Scientist: How does an antibody grip a surface that mixes acidic and basic side chains with exposed hydrophobic ones? That is the problem at this site on bacterial cob(I)yrinic acid a,c-diamide adenosyltransferase.

The target sequence is: MKGYIHVYTGDGKGKTTSSIGLAMRAVGAGKRVAIVFFDKAGNFYSERNILDAKFDEQIDWWAFGRERFNPKTQEFDFSISDDDKMEVRRGIELALDVMNKARHDLLILDEINNVLHQQLIELAYILDLISKKPAKMELVLTGRNARPEILQAADLVTDMRNVKHYIDKDVKARKGIDY

The starting Fv, numbered sequentially along each chain, is: VH: DVQLQESGPSLVKPSQTLSLTCSVTGDSVTNGFWSWIRKFPGNRLEYMGFVNDDGDTAYNPSLKSRISITRDTSKNQYYLDLNSVTTEDTATYYCANDNFYYWGQGTLVTVSA VL: DIVLTQSPATLSVTPGNSVSLSCRASQSVSMDLHWYQQKSHESPRLLIKYADKRASGIPSRFSGSGSGTDFTLSINSVETEDFGMYFCQQFDKIPYTFGGGTKLEIK

Modelled complex:
């Protein structure tokens, strides 16, 4: 059965959450899922704990990027370095290996649109990855600021708009909801 | 829970065909790929091949002319046929699922005149 | 075929001590390497998948590391139930291949 390319983009909430929901549906149908997170600080986020605890047999996942959260200072580091670029490259190489081996039915590249927007990887590399997708594999690219070339390559695009958000009322990020 | 169980003869004569069955419960043989592995005396493991969700196969080249892996989706079983066996094919044979979490208990097959 | 060379062939250890087992591939296998434990008269048991991820139900004293050609299985504070054979397996290229194994035994 032919697989398609999804892009979940936009400034609103739901991009990563929707891709995880799709993974749950795929697992429920007996499918194998691979997830490559381009945010190493996301090991701090609650949903990754359940992947190991309940989905170890059906979902393989990896995270790439510099650790952004400093547990000593309790602060996030948003600076960009050459180590960030190397981590993204490692993640892309792993994603290509997953595609080449075709052991998974669904591959999710979380935050890949954002790392491209930040110029941590060149557009040509992402387009090359897309062109190498096995015909039967479903591929999902998430992240804000998806490039027009990525949108053109996709079969499904969802733009998640930020219409209203409680952060505008100074509500801080909450564990289990926002991260 | 996924369970795999090997069955078949424990003794096969040289030049005959070794035929084994793997019975699967808790999952469908149409999901992912399904493997045969063998362990020789002396603790050497050899990956023999698989059959995948489309019914396509991949075999160890060292066995390519002698091996056949097939499946019966109505019985939820898959099979190993190894032709023209010699005493060098004496081993414990295992079936395993696609992520290698679940293995059968293994069946010792001796090839002897 | 990709050859996996495990060392040492035998490792004698007193329970409570820590050990490291080596697996070297003849060419890069990326992260496509599993580690197994096999006790006498049992089937192989998946310990570590994709070089560094513990399989479900595996105690935290087991850990894996490495990529490419050099891989390590570490066992912190070996327990008596850990004695047995340990194998690495690559699944990067057909045919998948196994290492020759390391026997972990009581000193």
């Amino acid at each position: 059965m032919k697989g398609y390319i999804h892009v979940y983009t936009g400034d609103g909430k739901g991009k990563t959450t929707s891709s995880i929901g799709l993974a749950m549906r795929a697992v429920g149908a007996g499918k194998r899922v691979a997830i490559v997170f381009f945010d190493k600080a996301g090991n701090f986020y609650s949903e990754r704990n359940i992947l190991d605890a309940k989905f170890d047999e059906q979902i393989d996942w990896w995270a790439f990027g510099r650790e952004r959260f400093n547990p000593k200072t309790q602060e996030f580091d948003f600076s960009i370095s050459d180590d960030d670029k190397m981590e993204v490259r490692r993640g892309i190489e792993l994603a290509l290996d997953v595609m080449n081996k075709a052991r998974h039915d669904l591959l999710i590249l979380d935050e890949i649109n954002n790392v491209l927007h930040q110029q941590l990887i060149e557009l040509a590399y992402i387009l090359d990855l897309i062109s190498k997708k096995p015909a039967k594999m479903e591929l999902v690219l998430t992240g804000r600021n998806a490039r027009p070339e990525i949108l053109q390559a996709a079969d499904l695009v969802t733009d998640m708009r930020n219409v209203k958000h409680y952060i505008d009322k100074d509500v801080k990020a909450r564990k289990g909801i926002d991260y | 829970d996924v369970q795999l169980q090997e069955s078949g003869p424990s003794l096969v004569k040289p030049s005959q065909t070794l035929s084994l069955t793997c019975s699967v419960t808790g999952d469908s043989v149409t999901n992912g790929f399904w493997s045969w592995i063998r362990k020789f005396p002396g603790n050497r493991l050899e990956y023999m091949g698989f059959v995948n969700d489309d019914g396509d196969t991949a075999y160890n080249p060292s066995l390519k002319s002698r091996i056949s892996i097939t499946r019966d989706t109505s019985k939820n079983q898959y099979y190993l046929d190894l032709n023209s066996v010699t005493t060098e094919d004496t081993a414990t044979y295992y079936c395993a699922n696609d992520n290698f979490y679940y293995w059968g208990q293994g069946t010792l097959v001796t090839v002897s005149a | 075929d990709i050859v996996l060379t495990q060392s040492p062939a035998t490792l004698s250890v007193t329970p409570g001590n820590s050990v490291s087992l080596s697996c070297r591939a003849s060419q890069s296998v990326s992260m496509d390497l599993h580690w197994y434990q096999q006790k006498s008269h049992e089937s192989p048991r998946l310990l570590i998948k994709y070089a560094d991820k513990r399989a479900s139900g595996i105690p935290s004293r087991f850990s894996g590391s490495g990529s490419g050609t050099d891989f390590t299985l570490s066992i912190n504070s070996v327990e008596t139930e850990d004695f047995g054979m340990y194998f690495c397996q690559q699944f990067d290229k057909i045919p998948y291949t196994f290492g020759g194994g390391t026997k972990l035994e009581i000193k």

Colleague: Every structure and shift in binding here is computed, not measured.

Scientist: How would you characterise the effect of light-chain p.Asp32Phe?

Colleague: Favourable: predicted binding improves, making this the working design. The aspartate pairs with target Lys101 but sits near target Asp97. Phenylalanine packs against both, so shedding repulsion and adding surface probably outweigh the lost salt bridge.

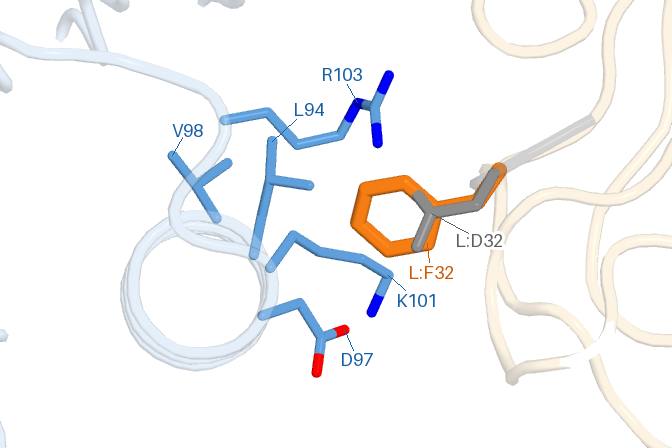
Light-chain p.Asp32Phe beside target Asp97 and Lys101, with the old side chain gray, the new orange and target residues blue. Dashes in these pictures mark polar contacts in a single prediction; some don't hold up in repeat predictions, and the text doesn't count them.

Scientist: Suppose we introduce heavy-chain p.Asn31Ser, p.Asp98Tyr, p.Asn99Tyr and p.Tyr102Met. What happens?

Colleague: Binding would probably weaken greatly, and no reliable pose emerges. The original CDR-H3 residues form a salt bridge to target Arg32 and hydrogen bonds to target Glu57. Disturbing these together may explain it.

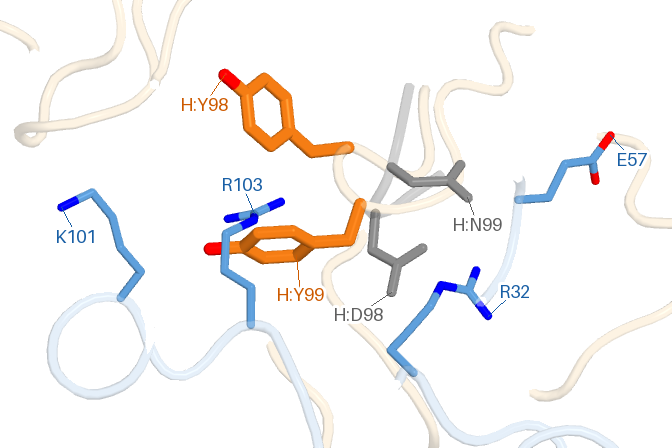
Heavy-chain p.Asn99Tyr and p.Asp98Tyr, overlaid on the earlier pose, with target Arg32 and Glu57.

Scientist: Should I prioritize heavy-chain p.Phe33Arg and p.Asp98Asn with light-chain p.Met31Lys and p.Lys53Arg?

Colleague: No, predicted binding falls. Both new arginines find polar partners, but heavy-chain Asn98 loses the salt bridge to target Arg32, and light-chain Lys31 abandons methionine's packing on target Trp62 and Leu94. Those losses may dominate.

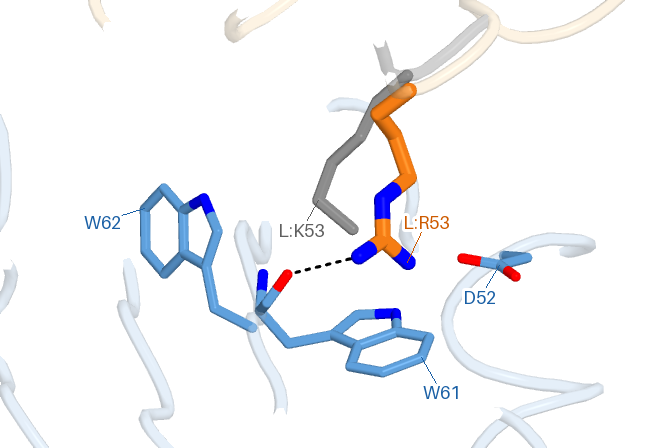
Light-chain p.Lys53Arg with target Asp52, Trp61 and Trp62.

Scientist: What is the effect of heavy-chain p.Asn31Ser, p.Asn99Thr and p.Tyr101Lys with light-chain p.Phe32His?

Colleague: Predicted binding suffers badly, and the placement becomes uncertain. This variant alters both the CDR-H3 hold on target Asp56 and Glu57 and the ring against target Asp97 and Lys101, so blame cannot be assigned.

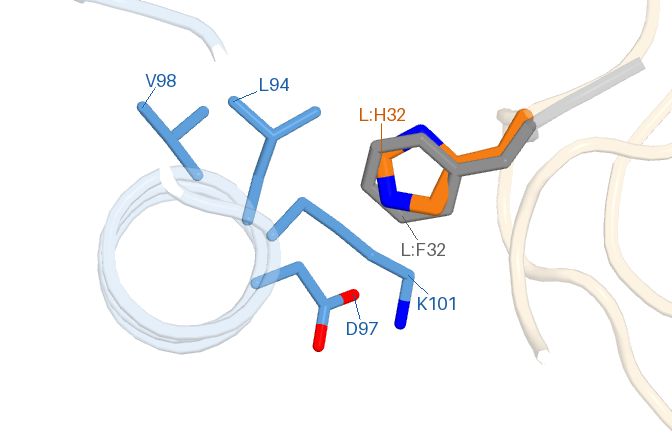
Light-chain p.Phe32His with target Leu94, Asp97 and Lys101.

Scientist: Suppose we combine heavy-chain p.Phe33Arg and p.Asp98Ser with light-chain p.Met31Val and p.Phe91Leu?

Colleague: Binding would likely improve, and all four enter the working design. Heavy-chain Arg33 trades packing on target Arg103 for hydrogen bonds to the backbone of target Lys101 and Ala102, despite the nearby positive charge. Heavy-chain Ser98 holds target Arg32 by a hydrogen bond instead of a salt bridge. Light-chain Leu91 now packs against target Arg103, while light-chain Val31 makes less contact than methionine. The credit belongs to the combination.

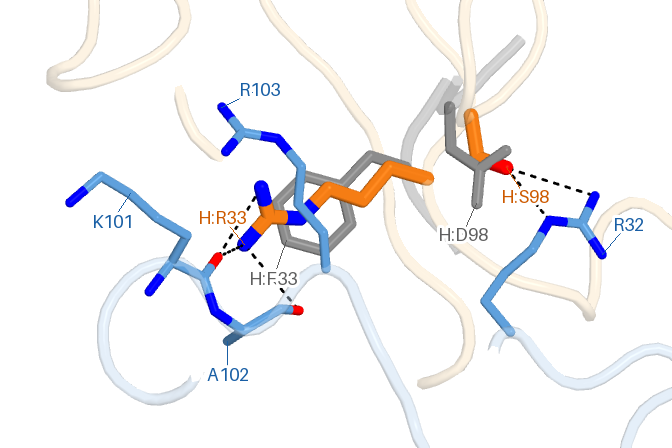
Heavy-chain p.Phe33Arg and p.Asp98Ser with target Arg32, Lys101, Ala102 and Arg103.

Scientist: Is light-chain p.Ser30Tyr with p.Ser56Lys worth prioritizing?

Colleague: No, predicted binding falls sharply. Light-chain Tyr30 replaces a hydrogen bond to target Asp97 with packing. Light-chain Lys56 adds packing on target Asp56, whose backbone loses a bond to heavy-chain Tyr101. These modest shifts leave the size of the drop unexplained.

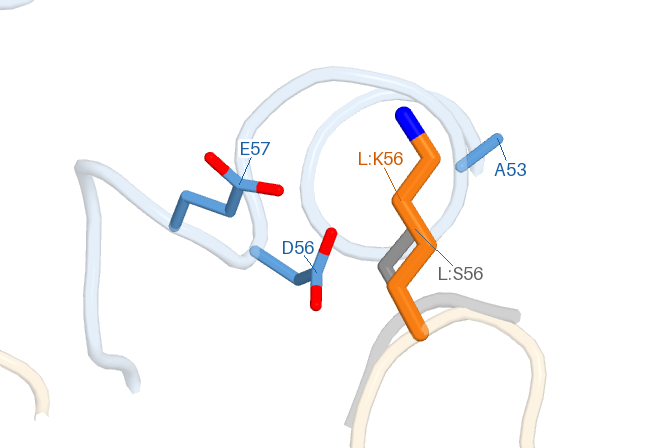
Light-chain p.Ser56Lys with target Asp56 and Glu57.

Scientist: How would you describe heavy-chain p.Arg33Tyr with p.Tyr102Ala?

Colleague: Unfavourable: modelled binding suffers. The new tyrosine rests on target Arg103 but lacks arginine's backbone hydrogen bonds. Alanine gives up both packing and a hydrogen bond at target Glu57. Either loss could matter.

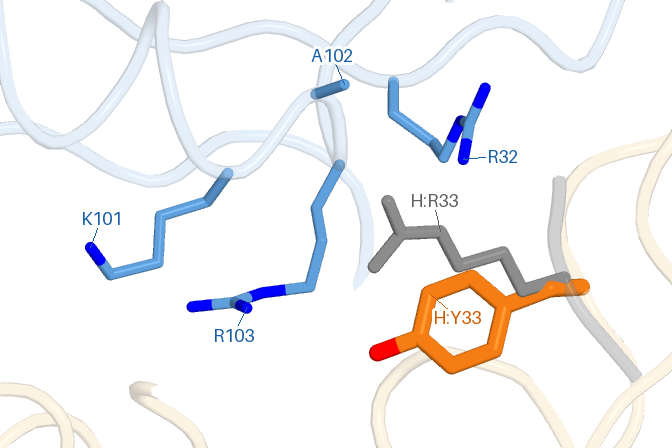
Heavy-chain p.Arg33Tyr with target Lys101, Ala102 and Arg103.

Scientist: What would happen with heavy-chain p.Tyr101Gln alone?

Colleague: Binding would probably weaken. Tyrosine lies across target Asp56 and Glu57 and hydrogen-bonds to the aspartate, whereas glutamine only packs on the glutamate. A polar side chain alone seems no substitute for a broad ring with a hydroxyl.

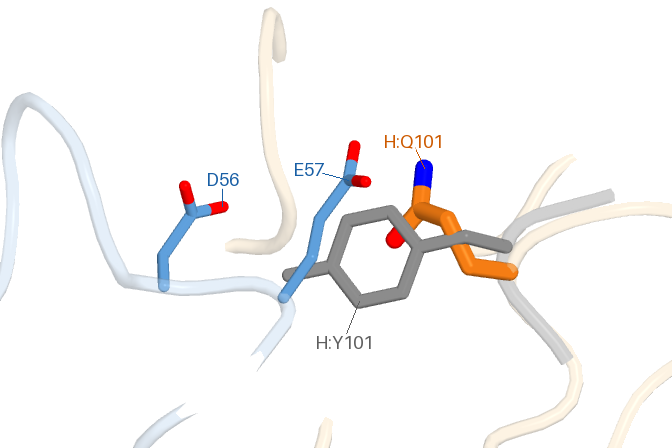
Heavy-chain p.Tyr101Gln with target Asp56 and Glu57.

Scientist: Should I prioritize heavy-chain p.Asn31Lys and p.Arg33Met with light-chain p.Lys49Arg and p.Tyr50Met?

Colleague: No, computed binding declines. Light-chain Arg49 keeps the salt bridge to target Asp60, but light-chain Met50 loses tyrosine's hydrogen bond there, retaining only packing on target Trp62. Heavy-chain Met33 finds no lasting partner, and heavy-chain Lys31 only grazes target Gly30. The lost hydrogen bonds plausibly contribute.

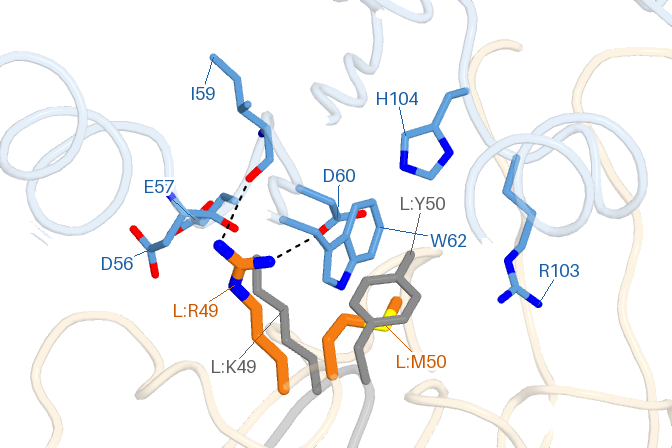
Light-chain p.Lys49Arg and p.Tyr50Met with target Asp56, Asp60 and Trp62.

Scientist: Characterise heavy-chain p.Tyr102Lys with light-chain p.Lys53Asp, p.Asp92Gln and p.Tyr96Gln.

Colleague: Strongly unfavourable in the prediction, with no dependable pose. Heavy-chain Tyr102 holds target Glu57, light-chain Lys53 engages target Trp61 and Trp62, and light-chain Asp92 pairs with target Lys101. Replacing all three may remove too much support.

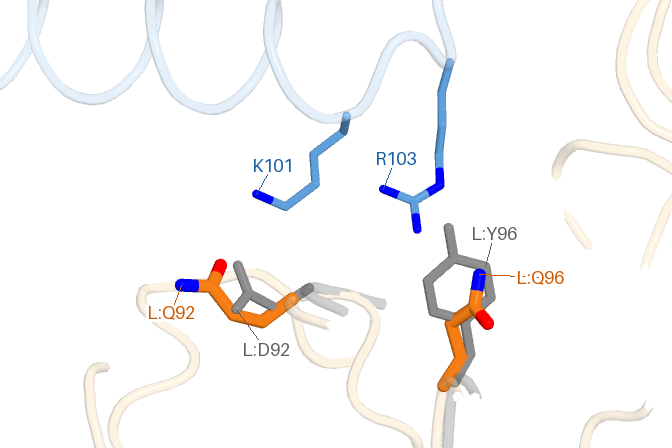
Light-chain p.Asp92Gln and p.Tyr96Gln, overlaid on the earlier pose, with target Lys101 and Arg103.

Scientist: Suppose the heavy chain takes p.Arg33Tyr, p.Asp54Thr, p.Tyr101Phe and p.Tyr102Trp?

Colleague: Binding would probably weaken. Tryptophan preserves the contacts with target Glu57, but threonine loses the salt bridge to target Lys136, phenylalanine cannot hydrogen-bond to target Asp56, and arginine's backbone bonds go. Ring packing apparently fails to compensate.

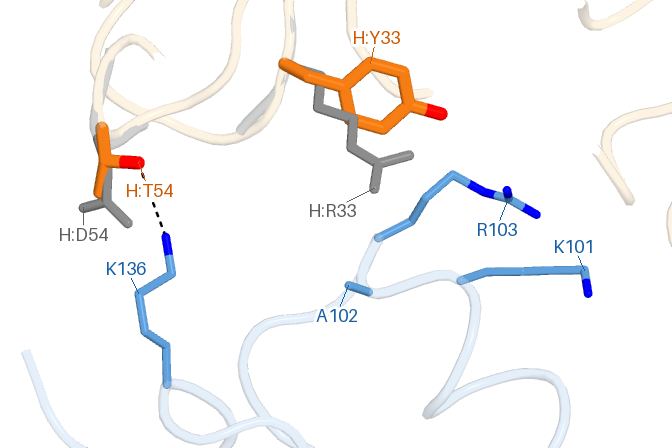
Heavy-chain p.Arg33Tyr and p.Asp54Thr with target Lys101, Arg103 and Lys136.

Scientist: Do heavy-chain p.Asn99Ser and p.Tyr101Asp with light-chain p.Leu91Ile and p.Tyr96Arg deserve priority?

Colleague: No, predicted binding falls steeply, leaving the pose unresolved. In the working pose, the aspartate would face target Asp56 and Glu57, and the arginine target Arg103. Repulsion at both places is a plausible cause.

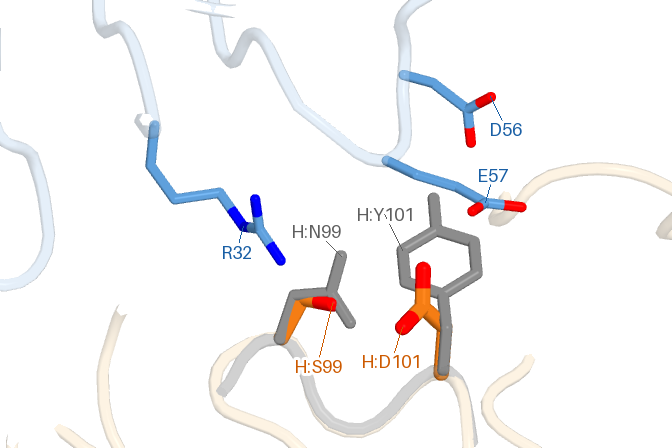
Heavy-chain p.Tyr101Asp and p.Asn99Ser, overlaid on the earlier pose, with target Asp56 and Glu57.

Scientist: What is the effect of heavy-chain p.Asp53Glu with light-chain p.Tyr96Asp?

Colleague: Favourable: predicted binding improves, and both join the working design. Light-chain Asp96 forms a salt bridge with target Arg103, which tyrosine only brushes. Heavy-chain Glu53 remains near the like charge of target Asp105. The new bridge is the likelier reason, though neither change appears alone.

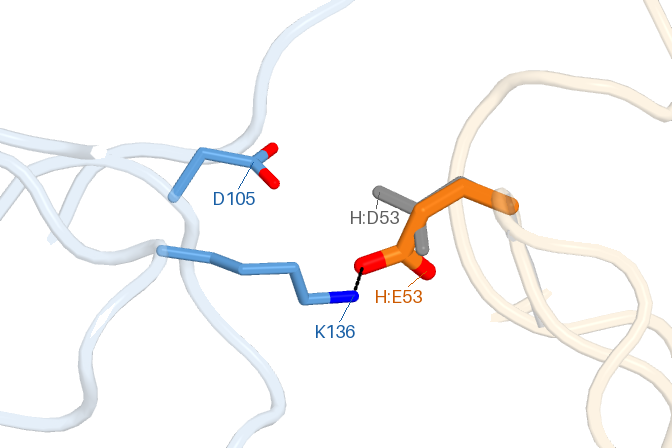
Heavy-chain p.Asp53Glu with target Asp105 and Lys136.

Scientist: Suppose we add light-chain p.Ala55Met?

Colleague: Probably little change in binding, so alanine stays. Methionine packs on target Asp56, which alanine scarcely reaches, but heavy-chain Tyr101 loses its hold on that residue. Gain and loss seem to cancel.

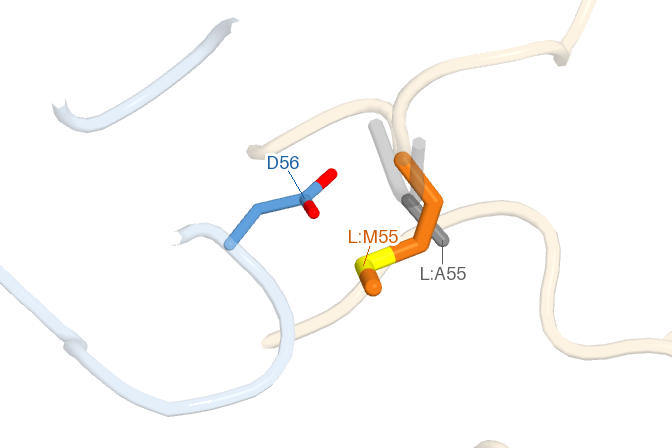
Light-chain p.Ala55Met with target Asp56.

Scientist: Should I prioritize light-chain p.Ala55Met together with heavy-chain p.Asn99Ser?

Colleague: No particular reason; predicted binding is about the same, and neither is kept. Methionine makes the same trade, while serine drops asparagine's hydrogen bond to the backbone of target Glu57. That bond appears dispensable here.

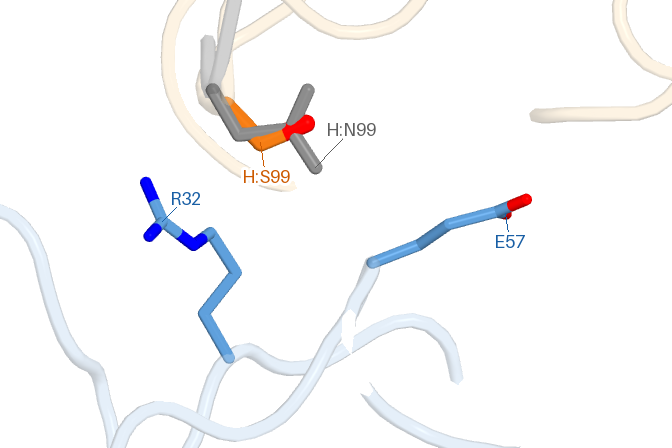
Heavy-chain p.Asn99Ser with target Arg32 and Glu57.

Scientist: How would you characterise heavy-chain p.Tyr101Lys alone?

Colleague: Unfavourable: predicted binding suffers. Lysine might seem suited to acidic neighbours, yet it forms no salt bridge. Like glutamine, it packs on target Glu57 and lets go of target Asp56, suggesting that shape matters more than positive charge here.

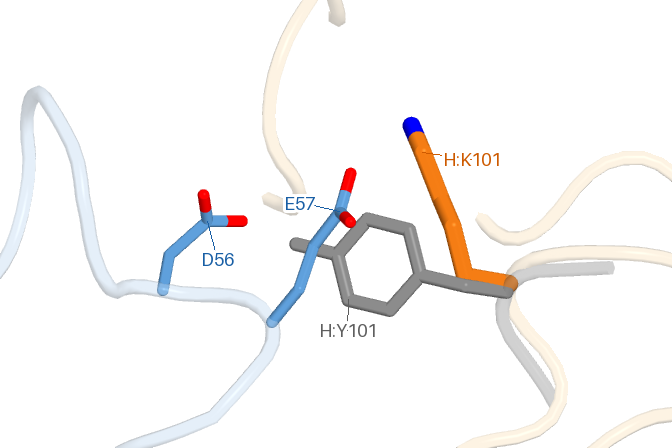
Heavy-chain p.Tyr101Lys with target Asp56 and Glu57.

Scientist: Which design comes out best?

Colleague: The one carrying heavy-chain p.Phe33Arg, p.Asp53Glu and p.Asp98Ser with light-chain p.Met31Val, p.Asp32Phe, p.Phe91Leu and p.Tyr96Asp. It is predicted to bind far better than the start, with a confidently modelled interface.

Its sequence is: VH: DVQLQESGPSLVKPSQTLSLTCSVTGDSVTNGRWSWIRKFPGNRLEYMGFVNEDGDTAYNPSLKSRISITRDTSKNQYYLDLNSVTTEDTATYYCANSNFYYWGQGTLVTVSA VL: DIVLTQSPATLSVTPGNSVSLSCRASQSVSVFLHWYQQKSHESPRLLIKYADKRASGIPSRFSGSGSGTDFTLSINSVETEDFGMYFCQQLDKIPDTFGGGTKLEIK

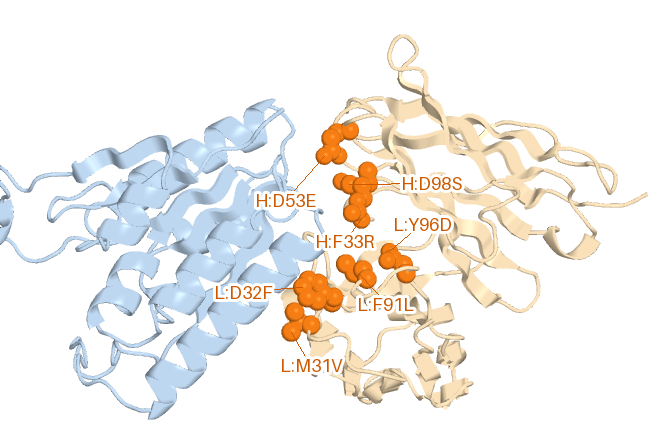
The final complex, with the target pale blue, the binder pale orange and side chains differing from the start as orange spheres.

Scientist: What does this target want from a binder?

Colleague: The predictions favor an aromatic ring at light-chain 32, against the helix bearing target Leu94, Asp97 and Lys101, and tyrosine at heavy-chain 101, across target Asp56 and Glu57. Single changes support both.

The remaining preferences are less certain because they come from combinations. The predictions favor aspartates at light-chain 92, light-chain 96 and heavy-chain 54, facing target Lys101, Arg103 and Lys136 respectively. They also favor heavy-chain Arg33 bonding to the target backbone, heavy-chain Ser98 reaching target Arg32, heavy-chain Tyr102 on target Glu57, and light-chain Leu91 against target Arg103. Light-chain Lys49, Tyr50 and Lys53 cover the strand from target Asp60 to Trp62.

They argue against an acid at light-chain 32, a base at light-chain 96, and replacing several polar anchors at once. A like charge nearby can be tolerated, as with heavy-chain Arg33, and an opposite charge is no guarantee, as with heavy-chain Lys101.